Mutations in a nanobody directed at a ParE-like toxin

The target was a bacterial ParE-like toxin domain-containing protein: MHLEATQTFIRRYKKLPSDIQDRAKKALELLQSNPGHPSLGHKKMAGQRDIFDLRVSQNYRITYQKIGTTAYLRKIGTHNLLRYP

The starting nanobody, numbered sequentially along its chain, was: QVQLVESGGGSVQAGGSLRLSCAASGNVSSLKAMGWFRQGPGKEREGVASIDTKSGSTYYTDSVKGRFTISQDNAKNTIYLQMNSLKPEDTAMYFCAGLELPVGNLLNLELYDYWGRGTQVTVSS

Co-folded model of the target and the binder:
């Protein structure tokens, strides 16, 4: 799976604590190499788009839109981001 | 942590050539890409060339295509920028940068985690 970062994702990612950034890198490496891995915990979110959330840690998530074999990274943040993925 | 050290800058006449080098040290296995960025007088920093260190795929800004070539020597953890047919508008401080995030938009400077101090390239008419 190929990954592309949006500007919103980049801005939010750069503001996170370094340990959360490290966990995000590991989760994204796994999504890229093994998208079916159960530790990712990724779920299709409700609605008419292919929006998924990806577990980074207990409190942090990434949202992405899947189009073909590409994941477009939308946001990263605490669980509350799921209100506006 | 990763440290990046550029070398090879200098002054040349228009039409000349230079080769920049950037040596990476520290936790270099964490890097997914490396690239060259530049900042000319009174201009914002911009992407020049980048390379995916795993696949070897290269990316260039339009103004340097056909003139500049990025390459890597993974045994030395080093990237190069061969700059041919240099123009006065190529005058800039050239920075090496390193990226840990596994994403494909490799000319976007906001993605890059590590930066060298830069090497000056001056092209006289």
């Amino acid at each position: 799976m190929h990954l592309e970062a949006t500007q919103t994702f980049i801005r939010r990612y750069k503001k996170l604590p370094s340990d959360i950034q490290d966990r995000a890198k590991k989760a994204l490496e796994l999504l890229q190499s093994n998208p079916g891995h159960p530790s990712l915990g990724h779920k299709k979110m409700a609605g008419q788009r292919d929006i998924f959330d990806l577990r980074v840690s207990q409190n942090y998530r990434i949202t992405y839109q899947k189009i073909g074999t590409t994941a477009y990274l939308r946001k990263i943040g605490t669980h509350n981001l799921l209100r506006y993925p | 942590q990763v440290q990046l050290v550029e070398s090879g800058g200098g002054s040349v006449q228009a039409g000349g050539s230079l080769r920049l080098s950037c040596a990476a040290s520290g936790n270099v296995s964490s890097l997914k890409a490396m690239g060259w960025f530049r900042q000319g007088p009174g201009k914002e920093r911009e992407g020049v060339a980048s390379i995916d260190t795993k696949s070897g795929s290269t990316y260039y800004t339009d103004s340097v295509k056909g003139r500049f070539t990025i390459s890597q020597d993974n045994a030395k953890n080093t990237i190069y920028l061969q700059m041919n047919s240099l123009k006065p508008e190529d005058t800039a401080m050239y920075f090496c940068a390193g990226l840990e995030l596994p994403v494909g938009n490799l000319l976007n400077l906001e993605l890059y985690d590590y930066w060298g101090r830069g090497t000056q390239v001056t092209v006289s008419s």

All structures and binding effects described here were predicted by computation, not measured.

Mutant 1. The starting nanobody, as the current lead, received p.Glu100His and p.Leu111Thr in CDR3. Glu100 had formed a salt bridge with target Lys25, and Leu111 had rested against target Ile10. The mutant was predicted to bind far less strongly than the lead. No reliable pose emerged, and either the lost charge or the smaller hydrophobic surface could have been responsible.

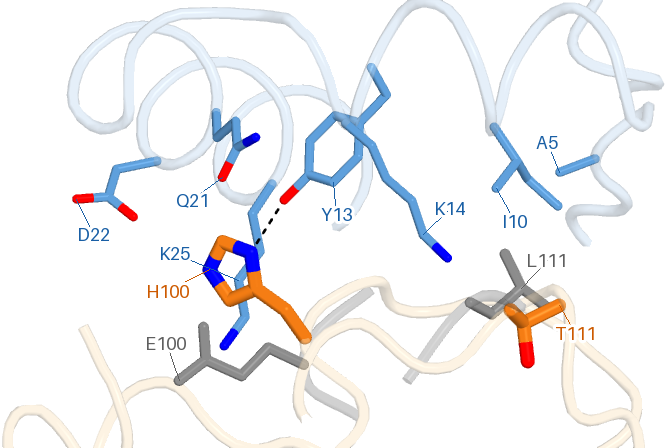
Mutations p.Glu100His and p.Leu111Thr, with old side chains gray, new ones orange, and target residues, including Ile10 and Lys25, blue. In every panel, a dashed line is a polar contact in that particular model; the text goes by what most predictions agree on, which may be fewer bonds.

Mutant 2. In CDR3, p.Pro102Val replaced a proline lying against Leu28 and Glu29 of a target helix. It was classified as roughly neutral for predicted affinity and was not retained. Val102 made a backbone hydrogen bond to target Gln32, and binder Val103 reached target Glu4, perhaps offsetting the lost proline contacts.

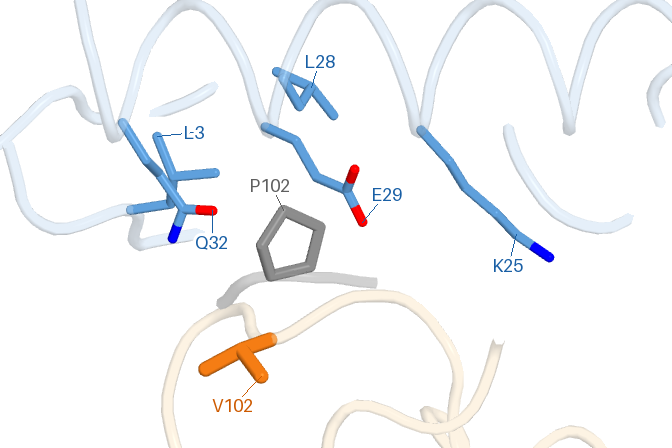
Mutation p.Pro102Val with target Leu28, Glu29 and Gln32.

Mutant 3. Mutation p.Pro102Tyr replaced the same proline beside target Leu28 and Glu29. This binder was a much weaker predicted hit than the current lead. It could not be placed with confidence; the aromatic ring may have been too bulky to fit against the helix.

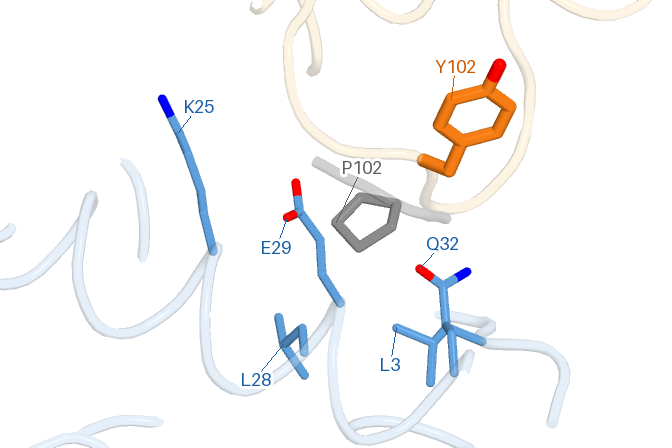
Mutation p.Pro102Tyr with target Leu28, Glu29 and Gln32.

Mutant 4. Mutations p.Glu100Leu and p.Glu110Ser removed two CDR3 acids, the first paired with target Lys25 and the second only grazing target Gln7, Ile10 and Lys14. The mutant was dropped, with far worse computed binding. Its pose was uncertain. Loss of the Glu100 charge, shared with mutant 1, was a plausible but untested cause.

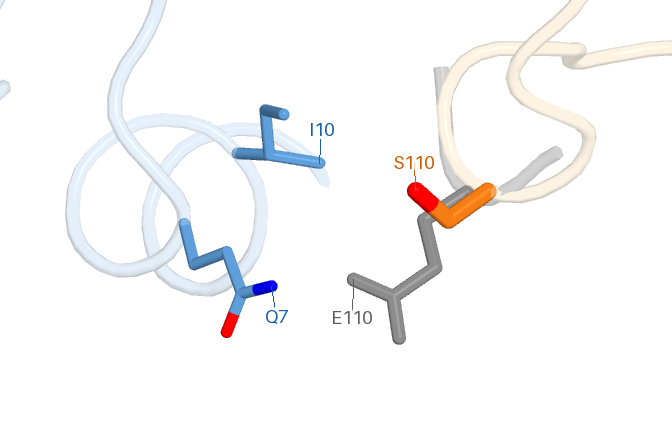
Mutation p.Glu110Ser with target Gln7 and Ile10.

Mutant 5. Mutation p.Gly104Ser added a side chain where the CDR3 backbone was hydrogen-bonded to the backbone of Leu3, in a target strand. It was predicted to improve binding, and the mutant became the current lead. Ser104 kept that bond and added another to the Leu3 backbone, while binder Asn105 met target Glu4. A side chain here apparently allowed fuller contact along the strand.

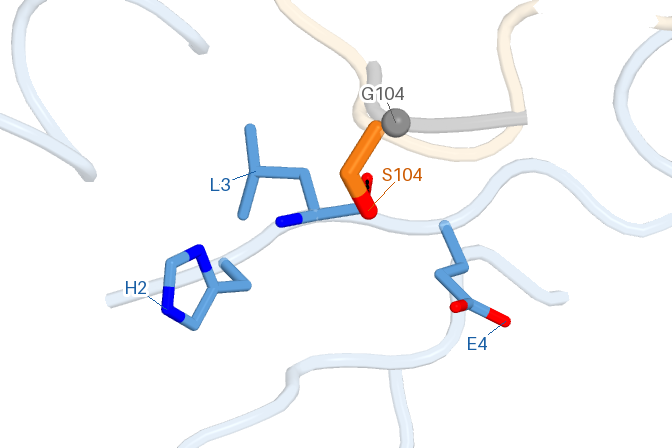
Mutation p.Gly104Ser with target His2, Leu3 and Glu4.

Mutant 6. Mutation p.Pro102His again exchanged the proline that touched target Leu28 and Glu29. It made for a worse predicted binder and was set aside. New hydrogen bonds linked the His102 backbone to target Gln32, binder Asn108 to target Gln7, and the binder Leu111 backbone to target Lys14, yet did not compensate. Together, valine, histidine and tyrosine suggested a penalty that grew with size.

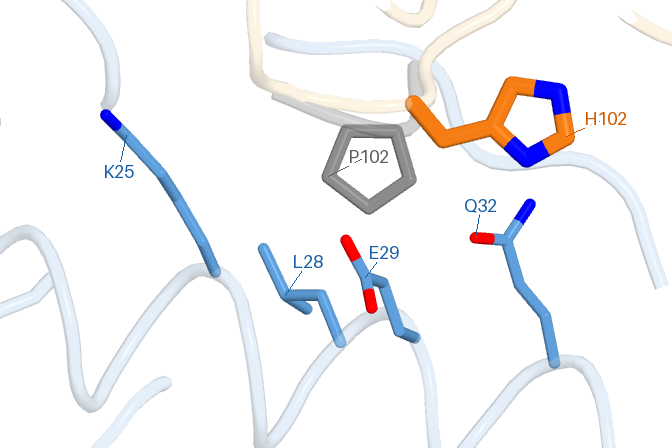
Mutation p.Pro102His with target Leu28, Glu29 and Gln32.

Mutant 7. Mutation p.Ser104Met replaced the serine that bonded twice to target Leu3. The mutant was predicted to bind more strongly than the current lead and succeeded it. Met104 preserved the backbone pairing and lay against target His2, which probably repaid the lost hydroxyl bond. Elsewhere, binder Asp113 gained a salt bridge to target Lys25, and binder Asn105 drew away from target Glu4.

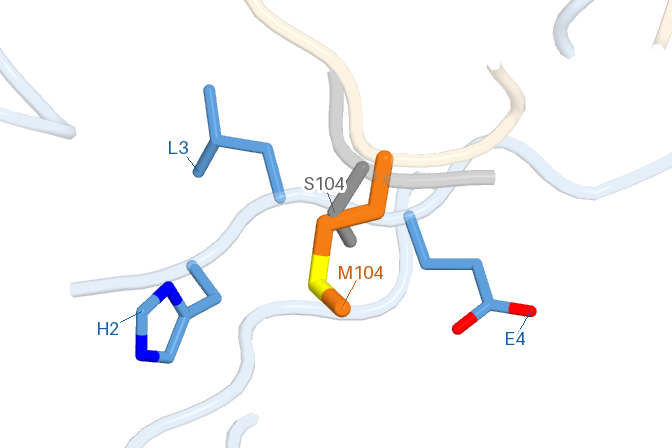
Mutation p.Ser104Met with target His2, Leu3 and Glu4.

Mutant 8. Mutations p.Glu110Phe and p.Leu111Ala altered the peripheral glutamate and the leucine on target Ile10. The prediction classified the pair as strongly affinity-reducing, so the lead stood. Phe110 met target Gln7, but Ala111 scarcely reached the target, and binder Leu101 lost contact with target Lys25 and Leu28. Reduced hydrophobic packing was a likely cause, though neither mutation was tested alone.

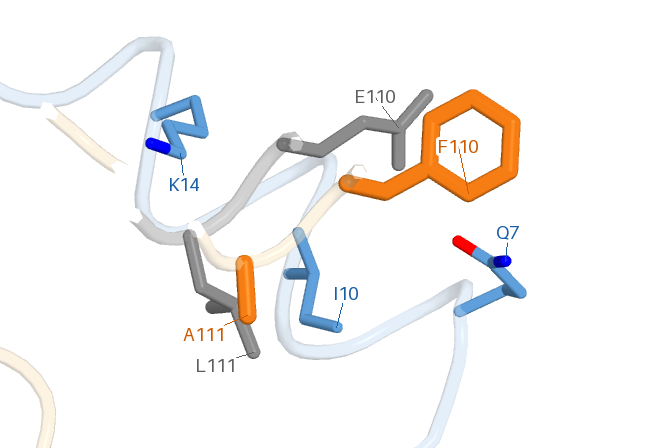
Mutations p.Glu110Phe and p.Leu111Ala with target Gln7, Ile10 and Lys14.

Mutant 9. Mutations p.Leu101Glu and p.Leu111Met changed two CDR3 leucines, the first nestled among target Tyr13, Lys25 and Leu28, the second against target Ile10. The result was a far weaker predicted hit than the current lead. No dependable pose was found, but burying a carboxylate at the largely nonpolar site of Leu101 was probably costly.

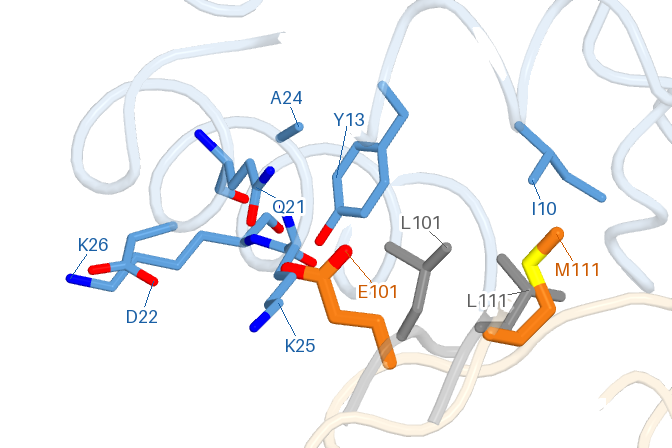
Mutations p.Leu101Glu and p.Leu111Met laid onto the earlier design's pose, with target Ile10, Tyr13 and Lys25.

Mutant 10. Mutation p.Glu110Tyr changed only the glutamate that skimmed target Gln7, Ile10 and Lys14. It was dropped for worse modelled binding. Tyr110 made a backbone hydrogen bond to target Lys14, while binder Asn105 lost its packing against target Ala5. The ring may have disturbed the loop, or the acid may have suited the nearby lysine better.

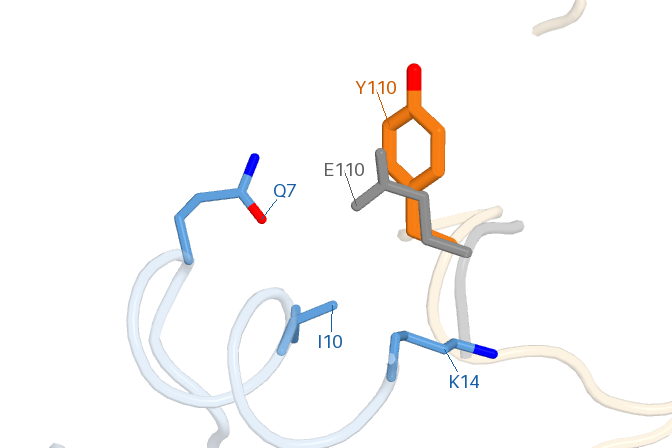
Mutation p.Glu110Tyr with target Gln7, Ile10 and Lys14.

Mutant 11. Mutation p.Leu101Tyr enlarged the residue held among target Tyr13, Lys25 and Leu28. Introduced into the current lead, it severely impaired predicted binding. The complex had no well-defined arrangement, suggesting that a site suited to leucine could not take a larger, rigid ring.

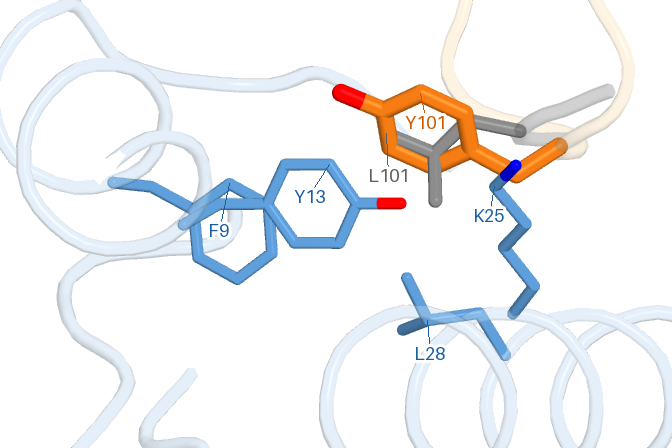
Mutation p.Leu101Tyr with target Phe9, Tyr13, Lys25 and Leu28.

Mutant 12. Mutation p.Asp113Tyr replaced the CDR3 aspartate paired with target Lys25. It made for a much worse predicted binder than the current lead. Tyr113 merely brushed target Gln21. Despite some new contacts elsewhere, binder Leu101 left target Leu28, and binder Asn105 lost its hydrogen bond to target Ala5. The salt bridge had apparently been surrendered for little return.

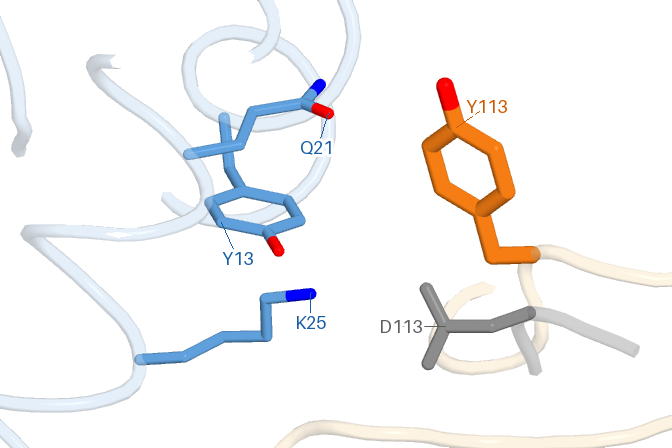
Mutation p.Asp113Tyr with target Tyr13, Gln21 and Lys25.

Mutant 13. Mutations p.Leu101Val and p.Glu110Phe shortened the leucine touching target Tyr13, Lys25 and Leu28 and replaced the glutamate near target Gln7. The mutant was expected to bind far less strongly than the current lead. Its placement was unresolved. Valine may have underfilled the leucine site, although Phe110 could also have contributed.

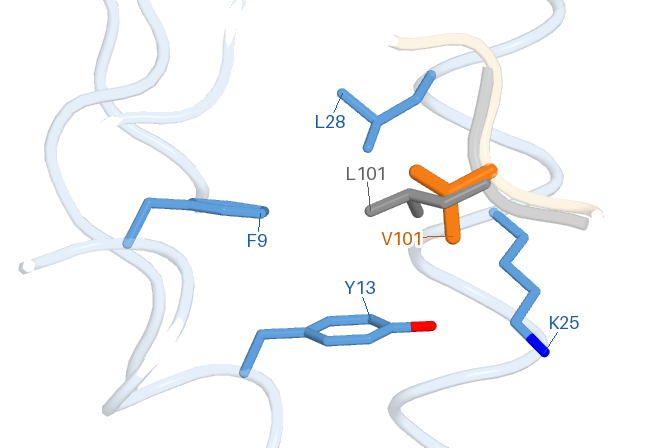
Mutation p.Leu101Val with target Phe9, Tyr13, Lys25 and Leu28.

Mutant 14. Mutations p.Lys32Phe in CDR1 and p.Asp113Tyr in CDR3 replaced the salt-bridge partners of target Glu29 and Lys25, respectively. The pair was classified as enhancing predicted affinity, and the mutant became the current lead. The pose shifted, bringing Tyr113 against target Lys14, while Phe32 made no lasting target contact. Binder Glu100 left target Lys25 to pack against and hydrogen-bond with target Tyr13, and the backbone of binder Ser30 bonded to that lysine. Since p.Asp113Tyr alone had been unfavorable, the change at 32 probably enabled the rearrangement, though it was never tested separately.

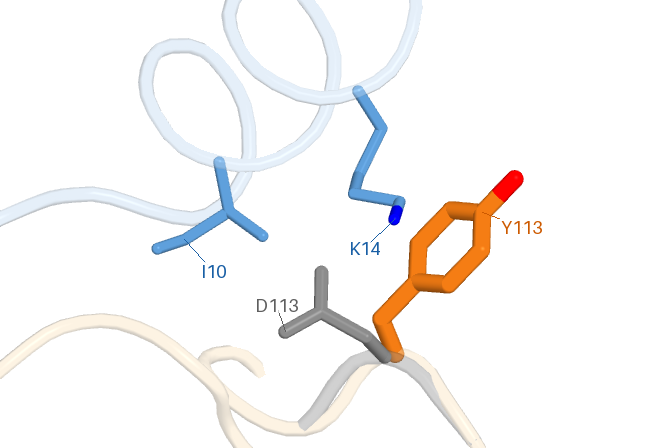
Mutation p.Asp113Tyr with target Ile10 and Lys14, the old binder laid onto the new pose.

Mutant 15. Mutations p.Glu100Val and p.Met104Leu came together. Glu100 had engaged target Tyr13 and formed a salt bridge with target Lys14, while Met104 had lain across target His2 and Glu4. This binder was a much weaker computed hit than the current lead. Leu104 kept the methionine's contacts, whereas Val100 touched Tyr13 without either polar interaction, making position 100 the likelier cause.

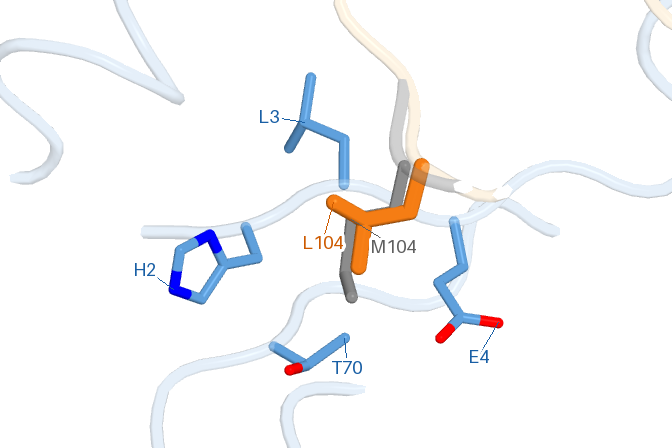
Mutation p.Met104Leu with target His2, Leu3 and Glu4.

Mutant 16. Mutations p.Ser30Leu and p.Tyr113Gln changed the CDR1 serine bonded through its backbone to target Lys25 and the tyrosine resting on target Lys14. The mutant was dropped, its predicted binding far worse. Leu30 retained the backbone bond, but Gln113 only grazed target Tyr13. Binder Glu100 lost its salt bridge and its packing on Tyr13, and binder Leu101 left target Phe9. The ring at 113 may have supported this network, although an effect of Leu30 was not excluded.

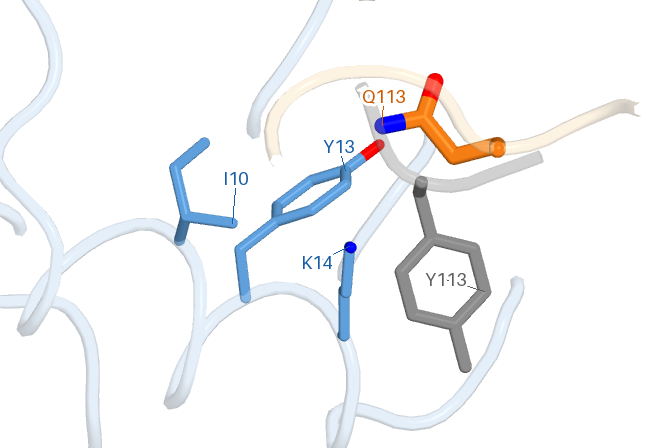
Mutation p.Tyr113Gln with target Ile10, Tyr13 and Lys14.

Mutant 17. Mutation p.Glu100Thr altered only the glutamate engaging target Tyr13 and Lys14. In the current lead, it greatly impaired predicted binding. Thr100 still hydrogen-bonded to Tyr13 but made no salt bridge, and binder Leu101 lost contact with target Phe9, Ile10 and Leu28. Glutamate's charge and reach seemed important, consistent with every other replacement at this position.

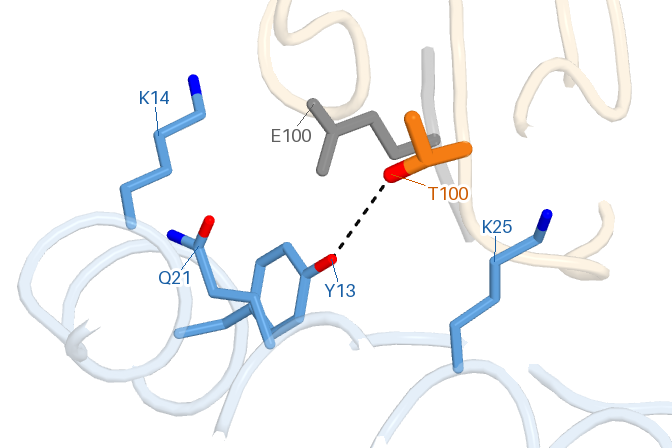
Mutation p.Glu100Thr with target Tyr13, Lys14, Gln21 and Lys25.

The best design was mutant 14, carrying p.Lys32Phe, p.Gly104Met and p.Asp113Tyr, and it was predicted to bind far better than the starting nanobody: QVQLVESGGGSVQAGGSLRLSCAASGNVSSLFAMGWFRQGPGKEREGVASIDTKSGSTYYTDSVKGRFTISQDNAKNTIYLQMNSLKPEDTAMYFCAGLELPVMNLLNLELYYYWGRGTQVTVSS

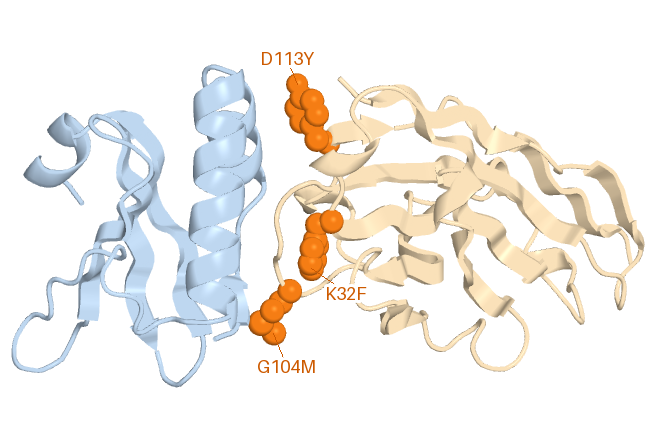
The final complex, with the target pale blue, the binder pale orange and side chains that differ from the start as orange spheres.

Against this target, the predictions favored an interface carried by CDR3. Binder Leu101 supplied a medium-sized aliphatic group among target Phe9, Ile10, Tyr13, Lys25 and Leu28. Beside it, Glu100 supplied an acid able to reach a target lysine, and position 102 suited compact proline or valine. At 104, the preference was for backbone pairing with target Leu3 plus a side chain, best methionine, covering target His2 and Glu4. Tyrosine at 113 was favored only together with Phe32, in the pose that set it against target Lys14.

The predictions disfavored neutral replacements of binder Glu100, resizing or charging Leu101, and aromatic rings at 102 or 110. They also argued for keeping Leu111, though it was never changed alone. Added hydrogen bonds at the periphery were not enough to raise predicted affinity when central packing or a salt bridge was lost.